Side-chain changes in a nanobody against a Micrococcales AMP-binding enzyme

The starting design was a nanobody modelled against an AMP-binding enzyme from Micrococcales, in a sequence that may be just one domain of that protein. All structures and binding effects here come from computation, and none was measured in the laboratory.

Target: MFIVGGFNVYPAEIENVLRQHPAVNESAVVGVDDELMGSVGRAYVALLHDADPMPGADDLAAFCKTRLANYKVPRSFVIVNDFPRNSTGKVLKSKL

Starting nanobody: EVQLVESGGGLVQAGGSLRLSCVASGISLFDSFIAWYRQPPGNERDWVATIYIGETRYADSVKGRFTVSRDNAKNTLYLQMNSLEPEDTATYYCWDIDSEIWGQGTLVTVSS

Predicted starting complex, target first:
Amino acid sequence: MFIVGGFNVYPAEIENVLRQHPAVNESAVVGVDDELMGSVGRAYVALLHDADPMPGADDLAAFCKTRLANYKVPRSFVIVNDFPRNSTGKVLKSKL
Amino acid sequence: EVQLVESGGGLVQAGGSLRLSCVASGISLFDSFIAWYRQPPGNERDWVATIYIGETRYADSVKGRFTVSRDNAKNTLYLQMNSLEPEDTATYYCWDIDSEIWGQGTLVTVSS
Repeated sequence: MFIVGGFNVYPAEIENVLRQHPAVNESAVVGVDDELMGSVGRAYVALLHDADPMPGADDLAAFCKTRLANYKVPRSFVIVNDFPRNSTGKVLKSKL
Repeated sequence: EVQLVESGGGLVQAGGSLRLSCVASGISLFDSFIAWYRQPPGNERDWVATIYIGETRYADSVKGRFTVSRDNAKNTLYLQMNSLEPEDTATYYCWDIDSEIWGQGTLVTVSS
């Protein structure tokens, strides 16, 4: 959970929306410090190898805008090949 | 295209009240995430309050003294400020998350 302009935002809700995107394999959402809002969301996204067309950050943002309240939409998207994980396979968001 | 215009600032004695207005054009305030910020002289902008749909949030420093309300017919956001203190002296701005547009601000001066 992170806070955007006094409102609670839950990474899992955003991650569930991103999972619906046909090009997305996996995502991890974190709150990052923001001077105005306190925090904003950043989404790290691993894409499916056979995605066609391959979405960019703007495509992912547009996808979220139609499915989430506006303050919940991540302010940045970072396309990654893989995620840092612990020994049980859980994504280590602190190392992003 | 999107414009936010703040008004209602002025000089007021400590303990007094003011109501600020933010008139929007180019967006509908009904479903917008709109916030009030203030910038004290010589300092950074501070978050004051946020409204989204029927939900409001306030900074601890203003809780119980300030109230945000909206008039959808006038596409206008209000900040009712009661029990004003000299520390409330600042230029007050409204801000919209989607457009990222700032208004020009309205100055509130609270004298002791």

Numbering runs sequentially along each chain, with no antibody scheme applied. The nanobody sat on the target using both its CDRs and its framework. Its Trp47, Thr50, Glu55 and Arg57 covered the target's Gly5, Gly6 and Phe7, with Thr50 and Arg57 hydrogen bonding to the glycine backbones. Its Tyr37, Trp95 and Trp102 gathered around the target's Leu36 loop, Tyr37 bonding to the backbone there. Its Phe33, Tyr52 and Ile97 met the target's helical Tyr71, while Asp98 hydrogen bonded to the target's Asn70 and Glu100 formed a salt bridge with the target's Arg75.

The first design, Ser32Pro in CDR1, was predicted to be a far worse binder. The serine had only grazed the target's Asn70, yet with proline there was no reliable model of the complex. Proline restricts the backbone and lacks an amide hydrogen, so it may have distorted the loop that presents the binder's Phe33.

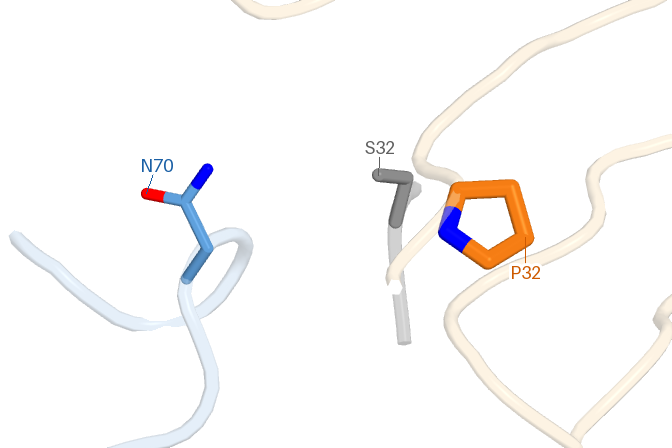
Ser32Pro beside the target's Asn70, with the old side chain in gray, the new one in orange and target residues in blue. Dashes in these pictures mark polar contacts in a single prediction; only those that persist from model to model count as bonds in the text.

In the Ile97Val variant, predicted recognition of the target was much poorer. This CDR3 isoleucine had rested against the target's Met37 and Tyr71, and the valine version could not be placed with confidence. Valine is only one methyl group smaller, so the packing in this setting apparently had little margin.

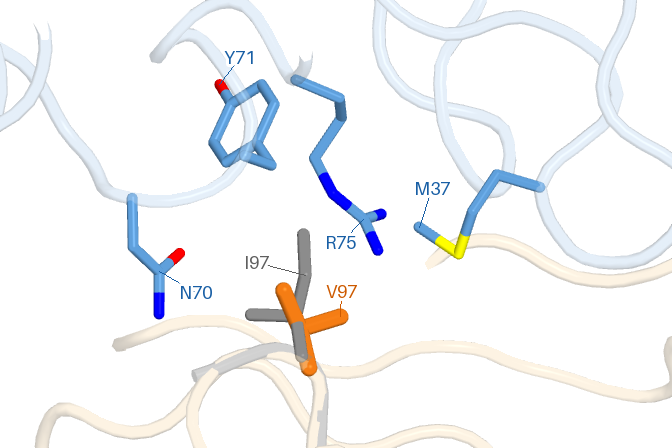
Ile97Val with the target's Met37, Asn70, Tyr71 and Arg75.

Ser28Thr gave a binder expected to grip about as firmly as the starting design. Neither side chain at this CDR1 position made lasting contact with the target, so the extra methyl had little to act on. The serine stayed.

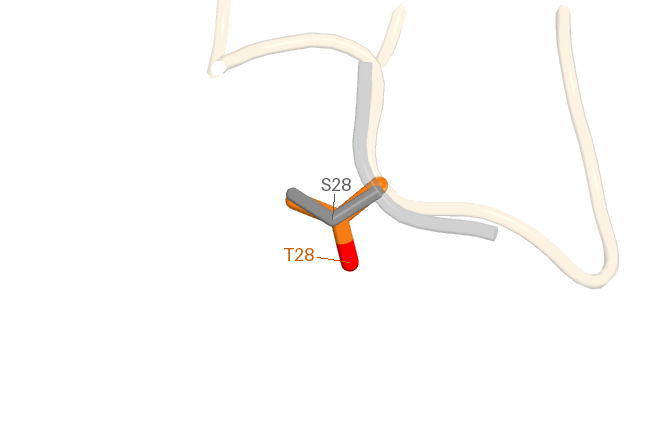
Ser28Thr, with no target residue near enough to draw.

Trp95Gln + Asp98Thr, both in CDR3, yielded a far looser binder in the prediction. The tryptophan had covered the target's Leu36 and Met37, and the aspartate had bonded to its Asn70. No dependable pose remained. Losing either a broad hydrophobic surface or a carboxylate could be responsible, and this design did not separate them.

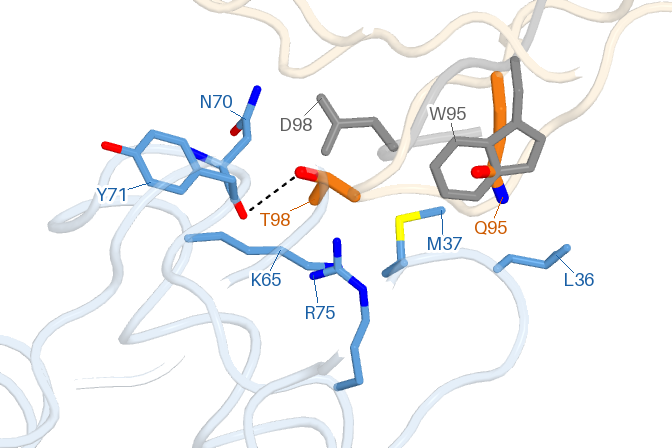
Trp95Gln + Asp98Thr among the target's Leu36, Met37, Asn70, Tyr71 and Arg75.

With Phe33Asn introduced, computed affinity fell sharply. The CDR1 phenylalanine had sat centrally, touching the target's Gly5, Phe7, Met37 and Tyr71, and the variant found no convincing binding mode. A small polar amide is probably a poor match for such hydrophobic surroundings.

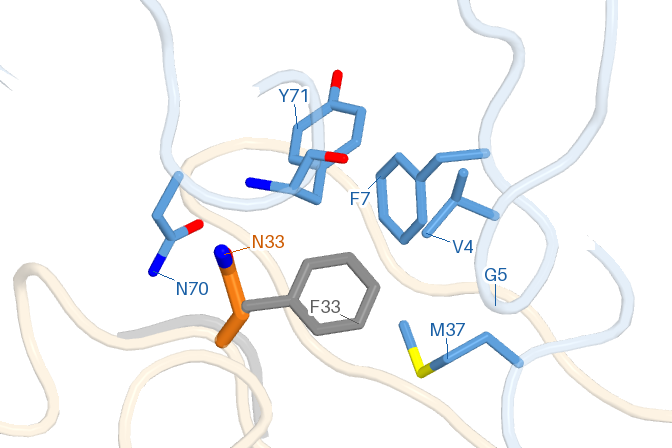
Phe33Asn laid onto the earlier pose, near the target's Gly5, Phe7, Met37 and Tyr71.

Phe33Asp was likewise predicted to be a far worse binder, again with no trustworthy pose. It gave up the same ring contacts and would have put a charge among nonpolar side chains, where shedding water is costly. The starting design remained the best so far.

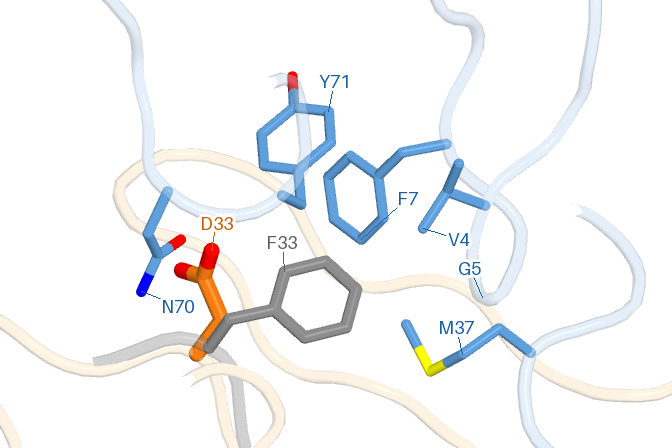
Phe33Asp laid onto the earlier pose, near the target's Gly5, Phe7, Met37 and Tyr71.

In the Arg57Ser variant, modelled recognition was essentially intact. Like the arginine, the serine at this CDR2 position lay against the target's Gly6 and Phe7 and bonded to the Gly6 backbone. Neither length nor positive charge seemed necessary, but the change was not kept.

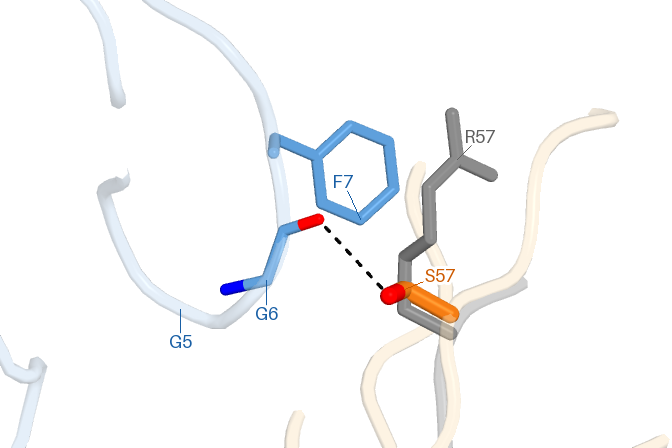
Arg57Ser next to the target's Gly5, Gly6 and Phe7.

Ser32Ala + Phe33Leu + Tyr52Trp produced a binder predicted to grip more firmly, and it became the best design so far. Ala32 made no steady contact. Leu33 kept the target's Tyr71 and picked up Asn70, leaving Gly5, Phe7 and Met37. In CDR2, Trp52 kept the tyrosine's contacts with the target's Phe7, Ala69 and Tyr71 and also reached Asn70.

Elsewhere, the binder's Asp98 gained a salt bridge to the target's Arg75 while ceasing to pack against Asn70. Its Arg57 lost the bond to Gly6, and its Ile97 came off Tyr71. A smaller hydrophobic residue beside a larger ring may have fitted the target's helix better, though no single change can take the credit.

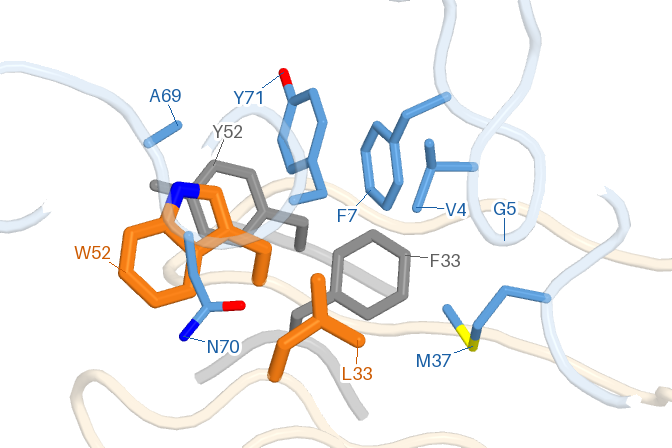
Phe33Leu + Tyr52Trp with the target's Phe7, Met37, Ala69, Asn70 and Tyr71.

Arg57Val, applied to this new binder, yielded one of about equal predicted strength. Valine lay against the target's Gly6 and Phe7 as arginine had, and the binder's Glu55 gained a hydrogen bond to the target's Tyr71. That bond brought no evident advantage, and the arginine stayed.

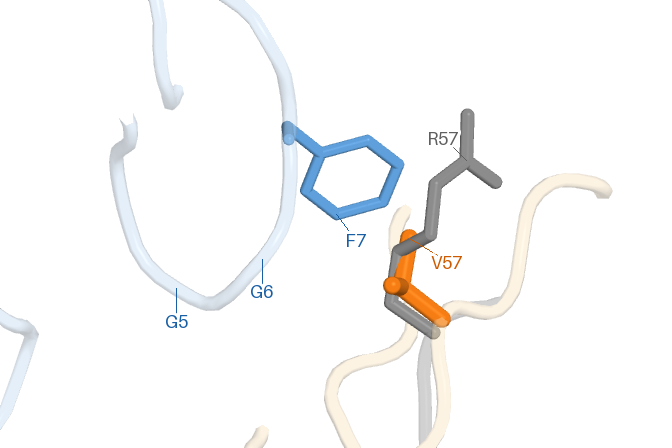
Arg57Val next to the target's Gly5, Gly6 and Phe7.

With Leu33Glu + Arg57Trp + Ile97Leu introduced, predicted affinity dropped steeply and the pose became uncertain. Leu33 had touched the target's Asn70 and Tyr71, Arg57 its Gly6 and Phe7, and Ile97 its Met37 and Arg75. A carboxylate at 33 is a natural suspect after the aspartate result, but the bulk at 57 or the altered branching at 97 could also have hurt.

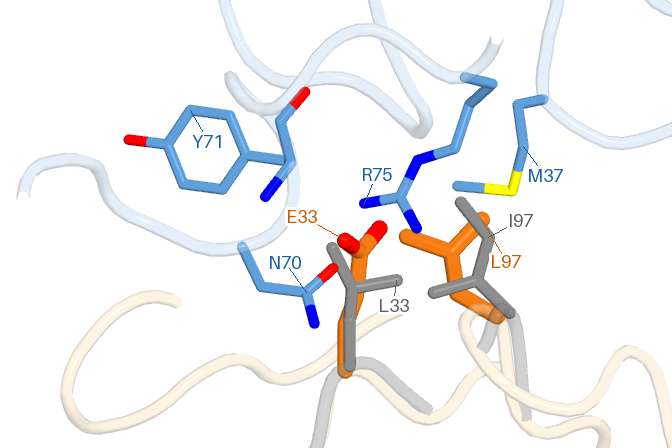
Leu33Glu + Ile97Leu laid onto the earlier pose, near the target's Met37, Asn70, Tyr71 and Arg75.

Ile97Val, now made alongside Ala32, Leu33 and Trp52, was predicted to be a better binder and was carried forward. Valine kept the contact with the target's Met37 and dropped the one with Arg75. The same change had been very damaging in the starting design, where the isoleucine touched Tyr71. With that contact already gone, the extra methyl may have become dispensable or even crowded the arginine.

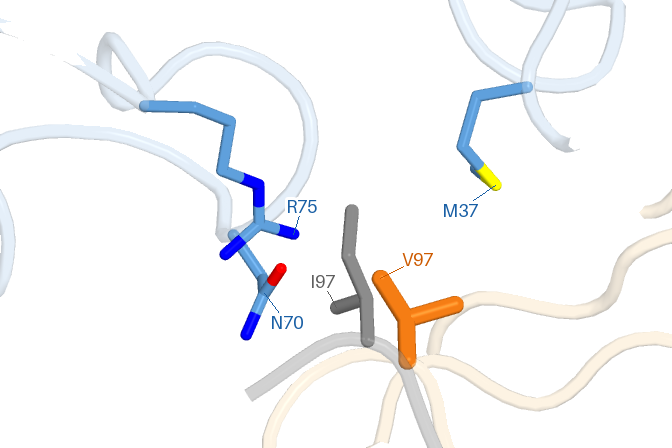
Ile97Val with the target's Met37, Asn70 and Arg75.

In the Ile53Arg variant, computed recognition was better, making this the best design so far. Neither residue at this CDR2 position touched the target steadily, so the contacts do not explain the gain. An effect on the loop or on overall charge is possible.

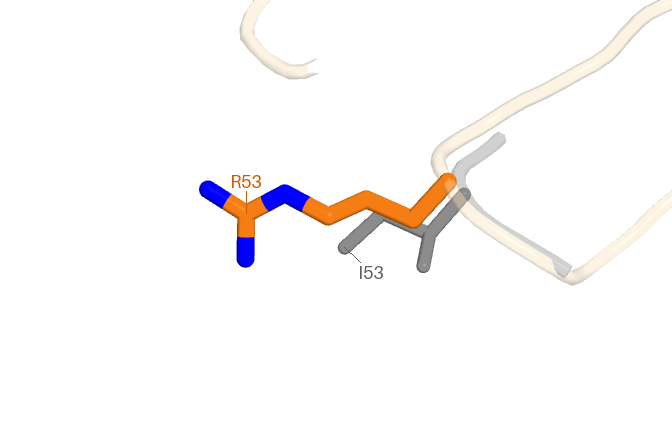
Ile53Arg, with no target residue near enough to draw.

Glu100Asp gave a binder expected to hold about as firmly as the best design so far. The CDR3 glutamate had by now lost its original salt bridge to the target's Arg75, and aspartate made no steady contact either. Shortening an unengaged side chain seemed to matter little, and the change was set aside.

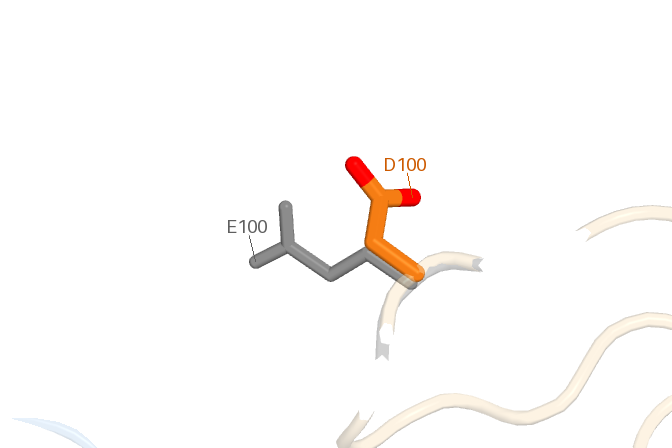
Glu100Asp, with no target residue near enough to draw.

Leu33Gln + Arg57Met + Asp98Gln yielded a much looser binder in the prediction, with no reliable pose. It put a polar group where leucine had met the target's Asn70 and Tyr71, and replaced the arginine lying on Gly6 and Phe7. It also removed the carboxylate that linked Asn70 and Arg75. Since position 57 had tolerated other residues, the two glutamines seem the likelier causes.

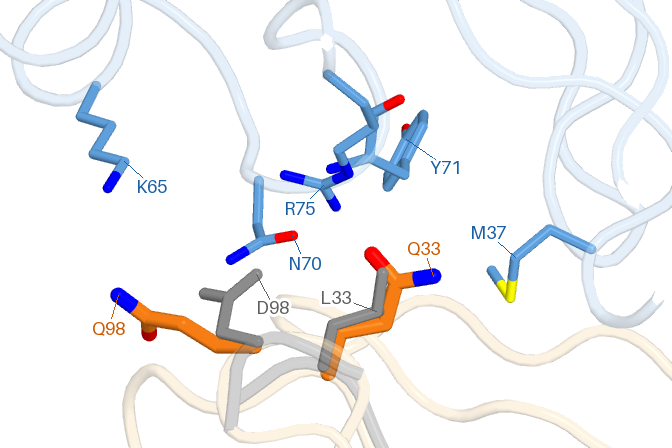
Leu33Gln + Asp98Gln laid onto the earlier pose, near the target's Met37, Asn70, Tyr71 and Arg75.

With Leu33Trp + Thr50Ser + Trp52Leu introduced, modelled affinity fell a long way, and the complex could not be placed confidently. This swapped the large and small side chains facing the target's Asn70 and Tyr71, and took a methyl from the threonine that touched its Phe7 and bonded to Gly5. Hydrophobicity alone was apparently not enough, and where the bulk sits may matter, although the serine could have contributed.

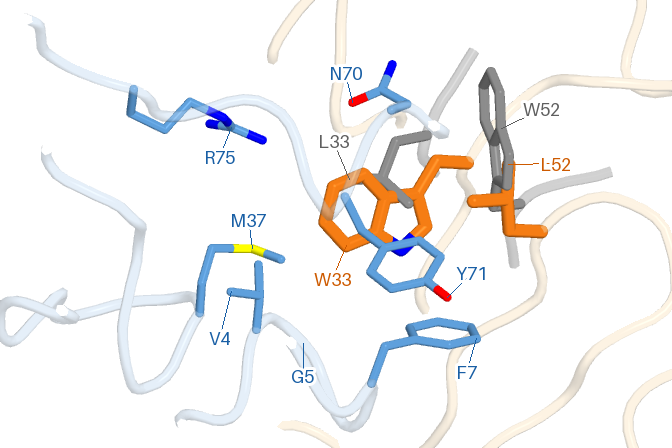
Leu33Trp + Trp52Leu with the target's Gly5, Phe7, Met37, Asn70 and Tyr71.

Arg57Val + Glu100Asp was predicted to be a better binder, and both changes were kept. Val57 rested on the target's Gly6 and Phe7 as the arginine had, and Asp100 made no steady contact. Each had been roughly neutral alone, though the valine was tested before Val97 and Arg53 were present. The gain could reflect that newer background or the pairing, and the contacts do not settle it.

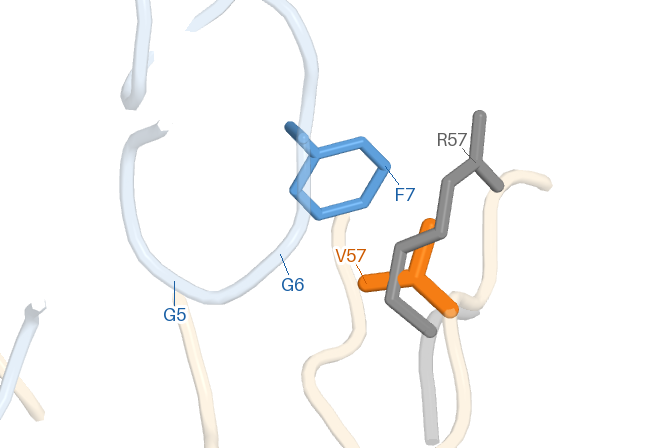
Arg57Val next to the target's Gly5, Gly6 and Phe7.

In the Thr50Leu + Trp52Tyr variant, predicted recognition was far poorer and no convincing pose emerged. Thr50 had bonded to the target's Gly5 backbone and touched Phe7, while Trp52 had covered its Ala69, Asn70 and Tyr71. Leucine is bulkier than threonine and has no hydroxyl, which makes it a plausible cause. Tyrosine had served in the starting design, but it may have been too small alongside Leu33.

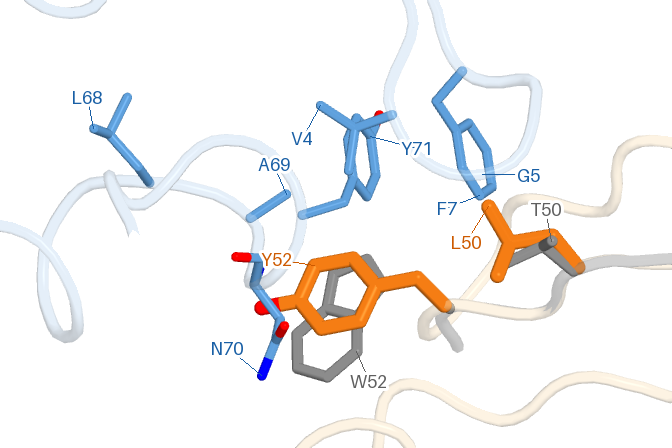
Thr50Leu + Trp52Tyr laid onto the earlier pose, near the target's Gly5, Phe7, Ala69, Asn70 and Tyr71.

The best design overall carried Ser32Ala + Phe33Leu + Tyr52Trp + Ile53Arg + Arg57Val + Ile97Val + Glu100Asp. It was predicted to bind far better than the start, with a confidently modelled interface.

Final nanobody: EVQLVESGGGLVQAGGSLRLSCVASGISLFDALIAWYRQPPGNERDWVATIWRGETVYADSVKGRFTVSRDNAKNTLYLQMNSLEPEDTATYYCWDVDSDIWGQGTLVTVSS

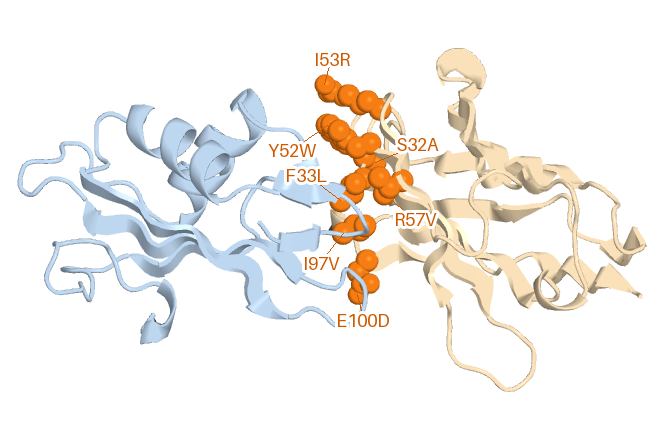
The final complex, with the target in pale blue, the binder in pale orange and the side chains that differ from the start as orange spheres.

For this target, the predictions favor hydrophobic cover for the Asn70 and Tyr71 helix, best supplied here by the binder's Leu33 and Trp52 together. They favor a compact branched residue at 97 against the target's Met37, valine being preferred only after the changes at 32, 33 and 52. They also favor keeping the binder's Trp95 on Leu36 and Met37, Thr50 at the Gly5 backbone, and Asp98 between Asn70 and Arg75, although these were only ever changed in combination.

The binder's Tyr37 and Trp102 at the Leu36 loop, Trp47 over the glycines and Glu55 at Phe7 and Tyr71 complete the interface, but were never varied. Position 57 accepted large or small residues, with valine in the best design, and positions 28 and 100 tolerated conservative changes. Arginine at 53 was favored without any steady contact. The predictions argue against polar or charged residues at 33, proline at 32, and assuming that a change will behave the same once its neighbours have been altered.